# Binder variants against a DUF309 protein

The target is a DUF309 domain-containing protein from Bacillaceae, and the sequence used here may be a single domain of it.

Target sequence: MVHYNQNERYIKYLCHFHYDHDFFECHEVLEEQWKLELNNEYKKVWLGLIRLAVVLYHYRRGNYTGAKKLMRHVHAYANDPTLTKMAGLDHKAFQEIVNNLQANINDHKQYKHFHLPIKDQKLYQQLIKQKNNYSSFTEDLIHKHSTRDRSDVISERNKQLQIRKNQ

Starting binder, a 79-residue minibinder: MSKKERKKKRKEENARIYASLKKQVDKYPNTKFKSQEAKDLFIRMQLLIDLMHGNPTAEYLAKLAKALKKFKKIIKRDN

This is the structural model for those sequences.
């Protein structure tokens, strides 16, 4: 098992989260890591991040019921300083983000992009190395689509990203 | 039947299948599992259910049904 700041699936999760905001793909790629993970504490780490992605997938679609259902699990993860530090995140900053997310979901506020509070500099540098792989397709599309009710559009975008990978 | 009517009928059937599979999964409290394999399968089924909330698709329903079939075998083995 490689250190989290060299873990390709976790780095892909963060790239999708930060650059193209493809929360469905965030869930897909990190679930593969979760399935093969042998360390029980890292299974909890990956599961917490997977659930965060599923919350955001539903929240952006306007499925507030689906997003709310999972928020207790996301809070449990965010409130554990050991599990958040094991993913290279600033614990207090992550707690604040999760509290704000809960409030925004409860108030049915429009989704806005945000970054996870990466504290590990090696991990941050891995994201910087990957940025150009995502920027040409994602930032334009996400800005154009982030204000529309588009659960089907987000699912179709995930399929199109997969097609481009296979070309 | 029109394209719109076919899409509506598929959504209604998917919702019925989802409800049936979810009901079967909901019979198993996760704190009673004797093996890590059973615990992991139960969590995987919950992730599939959570992802599908409000919009179940045939692909993910098939994944859930397959996971449930395997889970029932593991529970029987463990008991």
């Amino acid at each position: 098992m490689v250190h989290y700041n060299q873990n390709e699936r976790y780095i892909k999760y963060l790239c999708h989260f930060h650059y193209d905001h493809d929360f469905f793909e965030c869930h897909e790629v990190l679930e593969e890591q979760w399935k093969l993970e042998l360390n029980n504490e890292y299974k909890k780490v990956w599961l917490g991040l997977i659930r965060l992605a599923v919350v955001l997938y539903h929240y952006r679609r306007g499925n507030y019921t689906g997003a709310k259902k999972l928020m207790r699990h996301v809070h449990a993860y965010a409130n554990d300083p050991t599990l958040t530090k094991m993913a290279g995140l600033d614990h207090k900053a992550f707690q604040e983000i999760v509290n704000n997310l809960q409030a925004n979901i409860n108030d049915h506020k429009q989704y806005k992009h945000f970054h996870l509070p990466i504290k590990d500099q090696k991990l941050y540098q891995q994201l910087i190395k990957q940025k150009n792989n995502y920027s040409s397709f994602t930032e334009d599309l996400i800005h154009k689509h982030s204000t529309r009710d588009r659960s089907d559009v987000i699912s179709e975008r995930n399929k199109q990203l997969q097609i481009r990978k296979n070309q | 039947m029109s394209k719109k009517e076919r899409k509506k009928k598929r959504k209604e059937e998917n919702a019925r299948i989802y409800a049936s599979l979810k009901k079967q999964v909901d019979k198993y409290p996760n704190t009673k599992f004797k093996s890590q394999e059973a615990k992991d399968l139960f969590i995987r089924m919950q992730l599939l259910i959570d992802l599908m909330h409000g919009n179940p698709t045939a692909e993910y329903l098939a994944k859930l049904a397959k996971a449930l079939k395997k889970f029932k075998k593991i529970i029987k083995r463990d008991n």

The site is mostly helical. The target offers nonpolar and aromatic surface at F24, W34, L47, I50, Y57 and L70, alongside charged residues such as E31, K35, K43 and K69, with N63 in a loop. The binder meets it mainly through helix 2 and the following loop.

All structures and binding effects here are computed estimates that would need confirming by experiment. Each mutant is built on the incumbent, the best design so far, and its changes carry forward only if it takes the incumbent's place.

## 1. D50Y

The likely effect of D50Y is that predicted binding gets much weaker. Binder D50, in helix 2, forms a salt bridge with target K69, rests against target L70 and makes a backbone hydrogen bond to target H58. The mutant has no reliable bound structure, perhaps because tyrosine removes the charge and adds bulk.

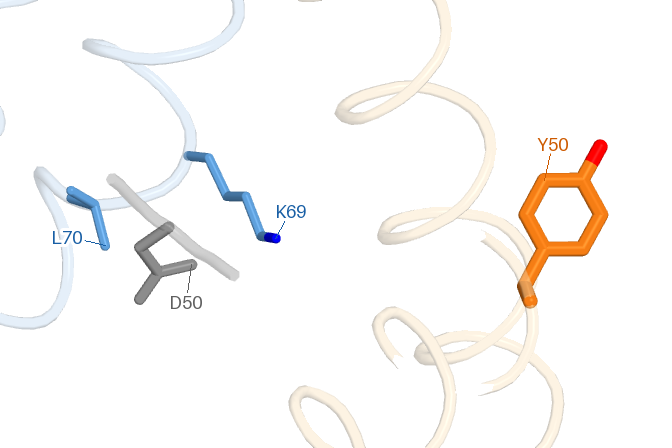
D50Y overlaid on the earlier pose near target K69 and L70, with the old side chain gray, the new one orange and target residues blue. Throughout, dashed lines are the polar contacts of just the one model drawn; a bond that most other predictions lack is treated as absent in the text.

## 2. D50Q/L51M

With D50Q/L51M present, the binder's hold is predicted to loosen sharply. Binder L51, also in helix 2, lies against target F24 and Y57 and makes a backbone hydrogen bond to target H58. The mutant cannot be placed with confidence. Lost charge at 50, a more flexible chain at 51, or both could be responsible.

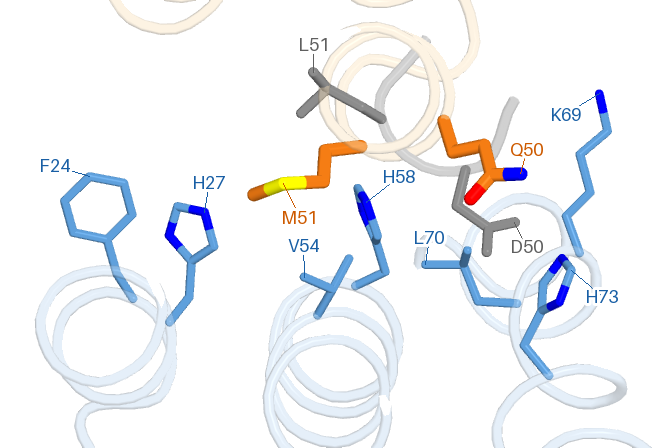
D50Q/L51M with target F24, H27, V54, H58, K69, L70 and H73.

## 3. L51K

Where L51K is made, computed affinity falls steeply. Leucine's fit against the target's aromatic rings gives way to an uncertain binding mode. Burying a charged amine there probably costs hydration that the site cannot repay.

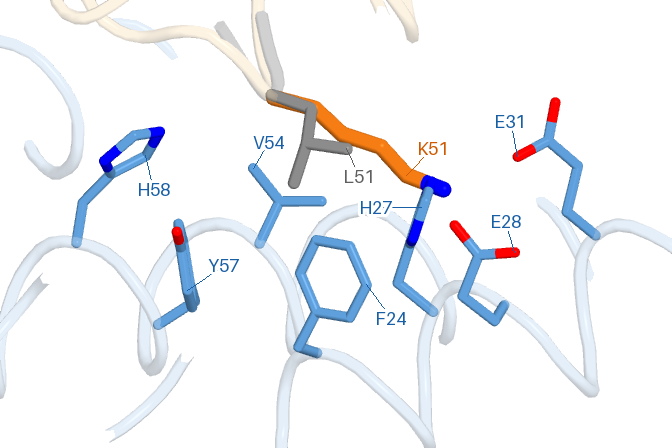
L51K overlaid on the earlier pose, among target residues including F24, H27, V54 and Y57.

## 4. N55P

Judged against the incumbent, the N55P mutant's modelled hold is far looser. Binder loop residue N55 only grazes target R61, so its contacts do not explain why the mutant lacks a dependable placement. Proline may restrict a backbone shape that the loop needs.

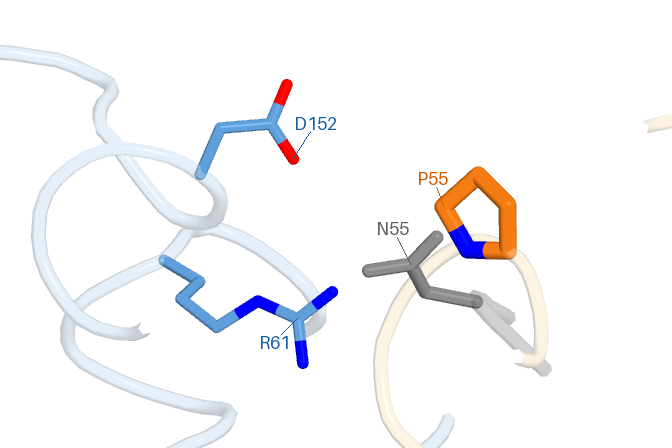
N55P overlaid on the earlier pose, with target R61 and D152.

## 5. Y60L

The likely effect of Y60L is that predicted binding gets much stronger. Binder Y60, in helix 3, touches target F24 and hydrogen-bonds to target E28. Leucine keeps only the F24 contact, while the binder shifts and its H53 gains a further hydrogen bond to target N63. The smaller side chain may allow better seating overall. This mutant becomes the incumbent.

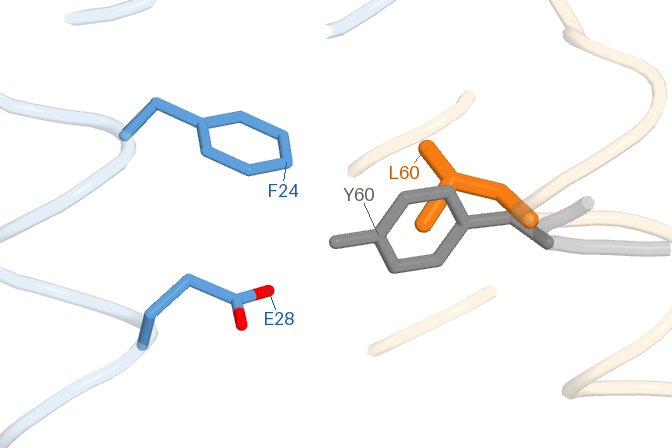
Y60L with target F24 and E28.

## 6. R44I

With R44I present, the hold is expected to loosen greatly. Binder R44, in helix 2, forms a salt bridge with target E31 and lies against target W34, although it is close to the like charge of target K35. Isoleucine yields no convincing complex. It removes that repulsion, but probably lacks the reach and polar tip to replace arginine's favorable contacts.

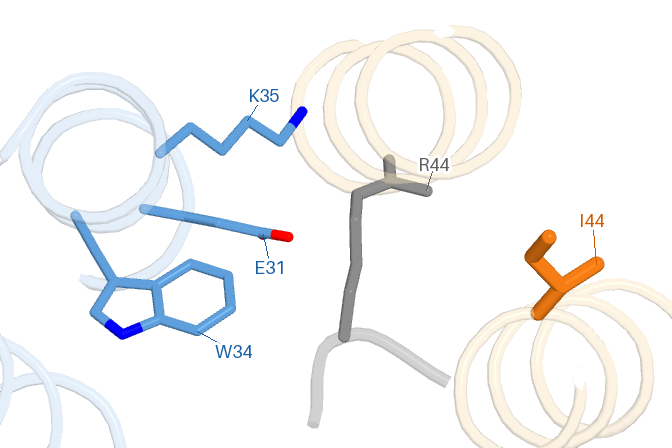
R44I overlaid on the earlier pose, with target E31, W34 and K35.

## 7. R44Y/L60P

Where R44Y/L60P is made, predicted affinity climbs. Binder Y44 gives up the salt bridge but packs against target E31, W34 and K35, and hydrogen-bonds to K35. Binder P60 loses leucine's contact with target F24, and as the binder resettles its L51 reaches target H27.

Trading a repulsion for a hydrogen bond plausibly helps, though neither change is tested alone. The new incumbent carries Y44 and P60.

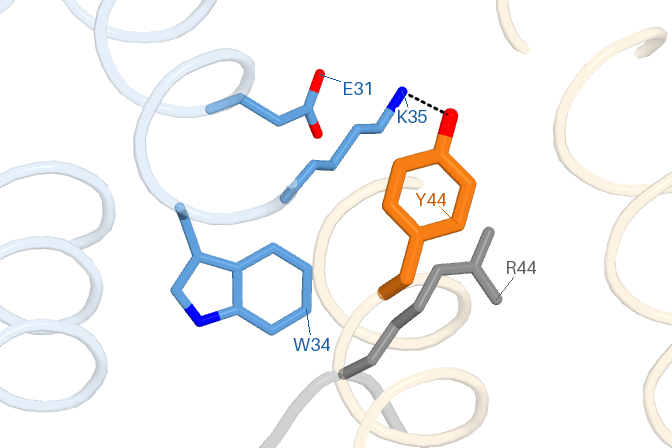
R44Y with target E31, W34 and K35.

## 8. H53T

Compared with the incumbent, the H53T mutant's computed hold is looser. Binder loop residue H53 hydrogen-bonds to target N63 through backbone and side chain, and covers target T65 and G66. In a shifted pose, threonine retains only the backbone bond and the G66 contact, suggesting that it is too short for this patch.

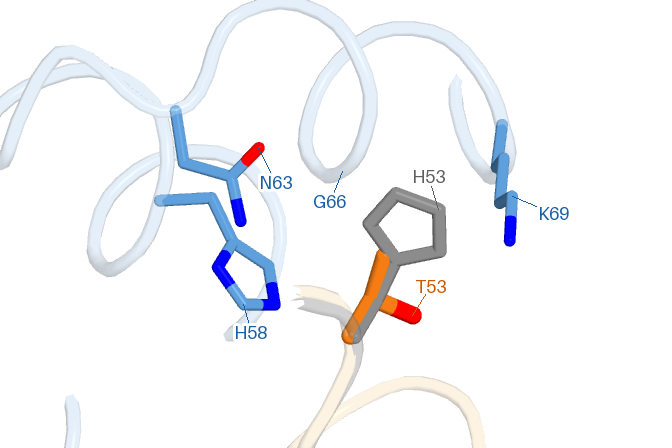
H53T with target H58, N63, G66 and K69, the old binder overlaid on the new pose.

## 9. H53F

The likely effect of H53F is that predicted binding stays about the same. The binder moves, and F53 loses the side-chain bond to target N63 but keeps the backbone bond and lies against target T65, G66 and now K69. Extra packing may offset the polar loss. The incumbent keeps H53.

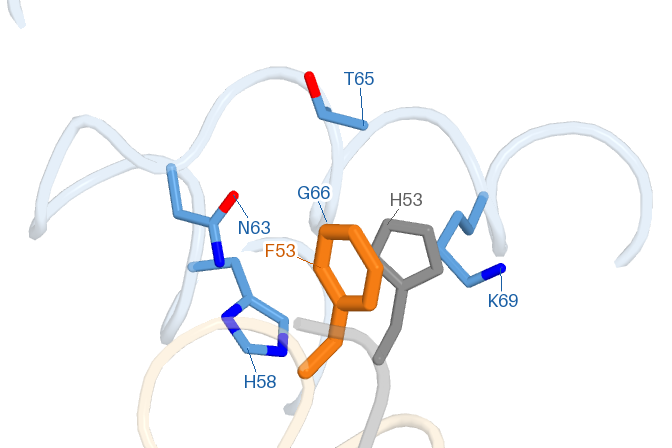
H53F with target H58, N63, T65, G66 and K69.

## 10. I43Y

With I43Y present, the modelled hold loosens greatly. Binder I43, in helix 2, nestles against target W34 and L47, whereas tyrosine only brushes these and target R51. The ring seems too large to sit there. In the altered pose, binder D40 packs against its salt-bridge partner, target K43, and binder Y44 hydrogen-bonds to target E31, but these gains evidently do not compensate.

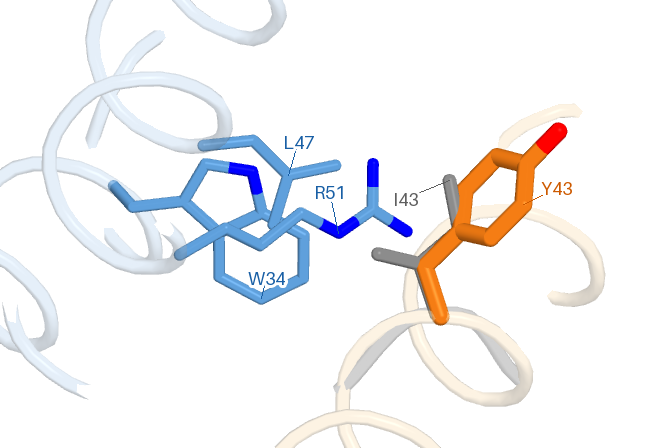
I43Y with target W34, L47 and R51, the old binder overlaid on the new pose.

## 11. D50S/L51V

Where D50S/L51V is made, computed affinity drops. Binder S50 still touches target L70 but loses the salt bridge to target K69. As the pose adjusts, binder V51 exchanges target Y57 for V54, and the backbone bonds to target H58 survive. Either the missing charge or valine's shorter reach could explain the decline.

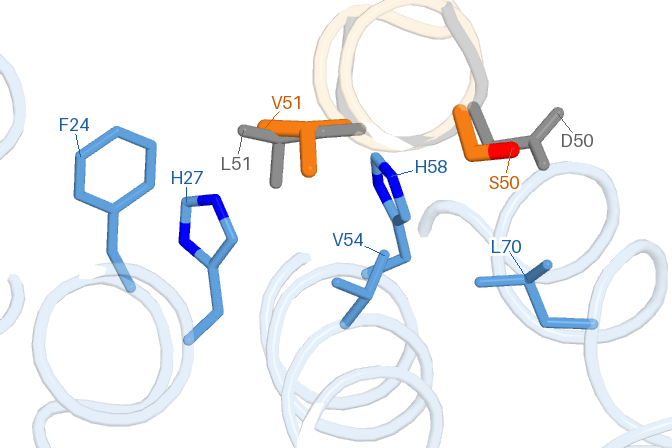
D50S/L51V with target F24, H27, V54, H58 and L70, the old binder overlaid on the new pose.

## 12. L51I/H53N

Judged against the incumbent, the L51I/H53N mutant's predicted hold is far looser. The binder repositions, with I51 keeping leucine's partners and adding target V54. Binder N53 hydrogen-bonds to target N63 and K69 and touches target H58, but loses the backbone bond to N63 and the packing on target T65 and G66. Disturbed loop seating or isoleucine's branching may matter, though the contacts do not clearly explain so large a loss.

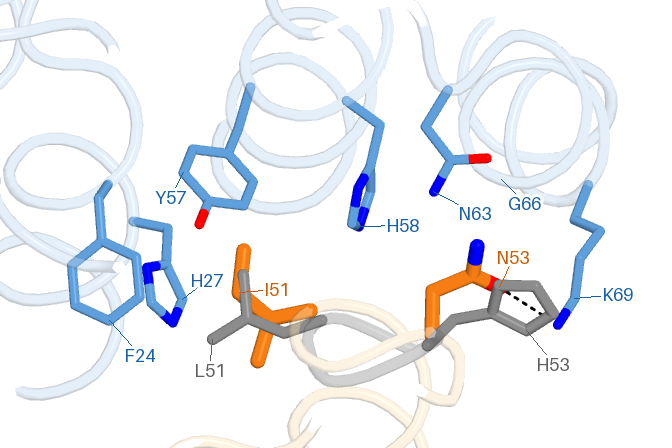
L51I/H53N with target residues including F24, Y57, H58, N63 and K69, the old binder overlaid on the new pose.

## 13. E5K/H53R

The likely effect of E5K/H53R is that modelled binding gets weaker. Binder position 5, in helix 1, has no lasting target contact in either form. In a shifted pose, binder R53 keeps only the backbone bond to target N63 from histidine's contacts, and lies against target K69. Repulsion between these positive side chains is a plausible cause, although E5K cannot be excluded.

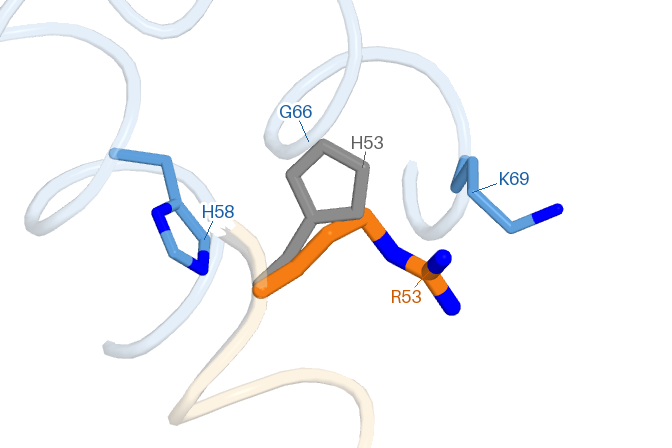
H53R with target H58, G66 and K69, the old binder overlaid on the new pose.

## 14. I74V

With I74V present, the binder's grip is expected to hold about steady. Neither residue at this helix 3 position makes persistent contact with the target, which fits the lack of effect. The incumbent keeps I74.

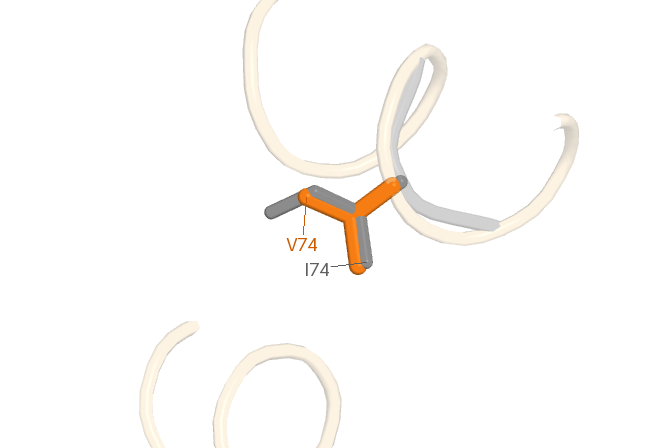
I74V with the old binder overlaid on the new pose and no target residue near enough to draw.

## 15. Y44I/L47H

Where Y44I/L47H is made, predicted affinity falls sharply. Binder L47, in helix 2, normally sits against target L47 and I50, and the mutant has no trustworthy bound arrangement. Histidine brings polarity to that nonpolar patch, while isoleucine removes binder Y44's ring and hydroxyl. Isoleucine at 44 also fares poorly in mutant 6, so the loss cannot be assigned to L47H alone.

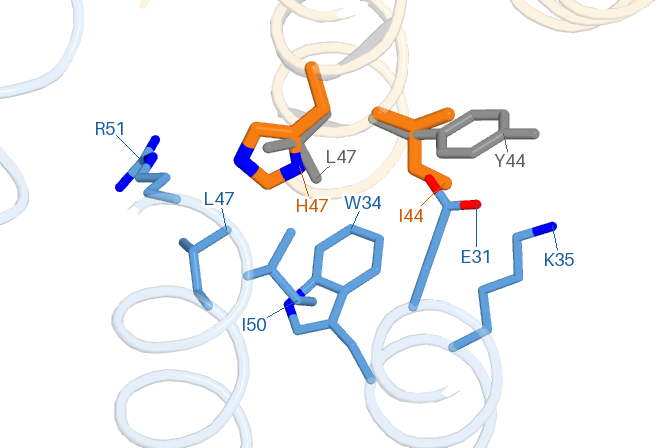
Y44I/L47H overlaid on the earlier pose, with target E31, W34, K35, L47, I50 and R51.

## 16. K22E/L47I

Compared with the incumbent, the K22E/L47I mutant's computed hold is far looser. Binder K22, in helix 1, has no stable target partner, while binder L47 meets target L47 and I50. The mutant's placement is unresolved. Isoleucine branches nearer the backbone and may fit the patch or helix poorly, but the charge reversal could also contribute.

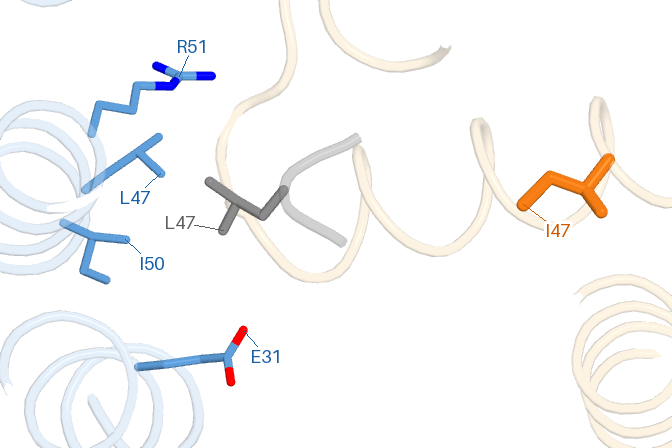
L47I overlaid on the earlier pose, with target E31, L47, I50 and R51.

## 17. K4E/H53D

The likely effect of K4E/H53D is that predicted binding remains roughly unchanged. Binder position 4, in helix 1, makes no sustained target contact before or after. Binder D53 still hydrogen-bonds to target N63, though no longer through the backbone, and leaves target T65 and G66. Its new salt bridge with target K69 may balance these losses. The incumbent stands.

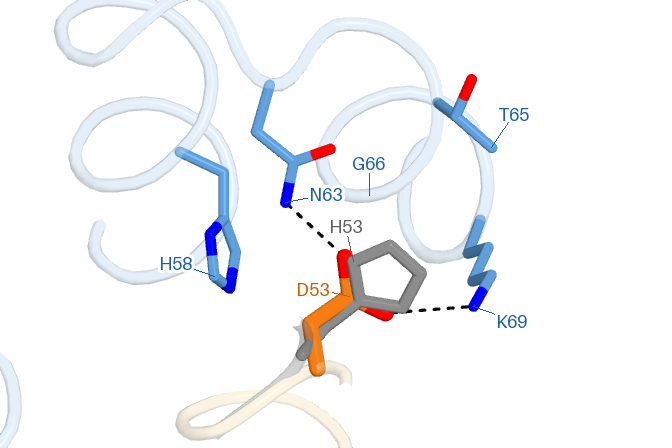
H53D with target H58, N63, T65, G66 and K69.

## The best design and what the target wants

The best design is mutant 7, which differs from the start by R44Y/Y60P and is predicted to bind far better, with a confidently modelled interface.

Final sequence: MSKKERKKKRKEENARIYASLKKQVDKYPNTKFKSQEAKDLFIYMQLLIDLMHGNPTAEPLAKLAKALKKFKKIIKRDN

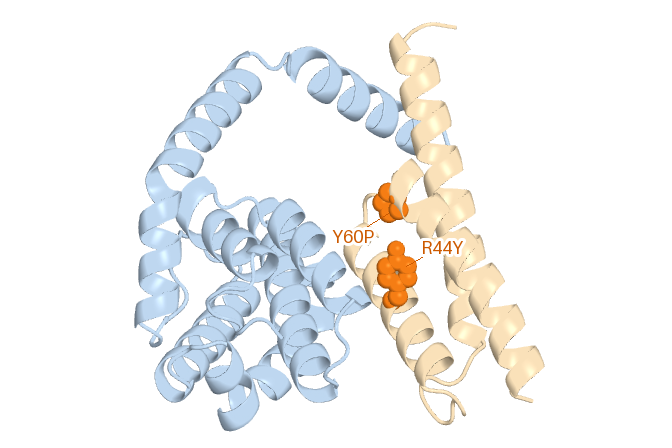
The whole final complex, with the target pale blue, the binder pale orange and the side chains changed by R44Y/Y60P as orange spheres.

The predictions favor a binder helix with closely fitted aliphatic side chains: I43 against target W34 and L47, L47 against target L47 and I50, and L51 against target F24, H27 and Y57. Acidic binder residues D40 and D50 pair with target K43 and K69, although D40 is never varied. Backbone hydrogen bonds tie binder positions 50 and 51 to target H58.

Binder position 44 appears to suit a long side chain with a polar tip, tyrosine in the best design. Position 53 accepts histidine or phenylalanine over target T65 and G66, or aspartate (tested alongside K4E) paired with target K69. Position 60 favors leucine over tyrosine, and proline there shows that direct contact can be dispensed with.

In the binder, the predictions argue against tyrosine at 43 or 50, isoleucine at 44, lysine at 51, threonine at 53 and proline at 55. Paired changes also suggest, less firmly, avoiding a neutral residue at 50, arginine or asparagine at 53, and even conservative replacements for the leucines at 47 and 51.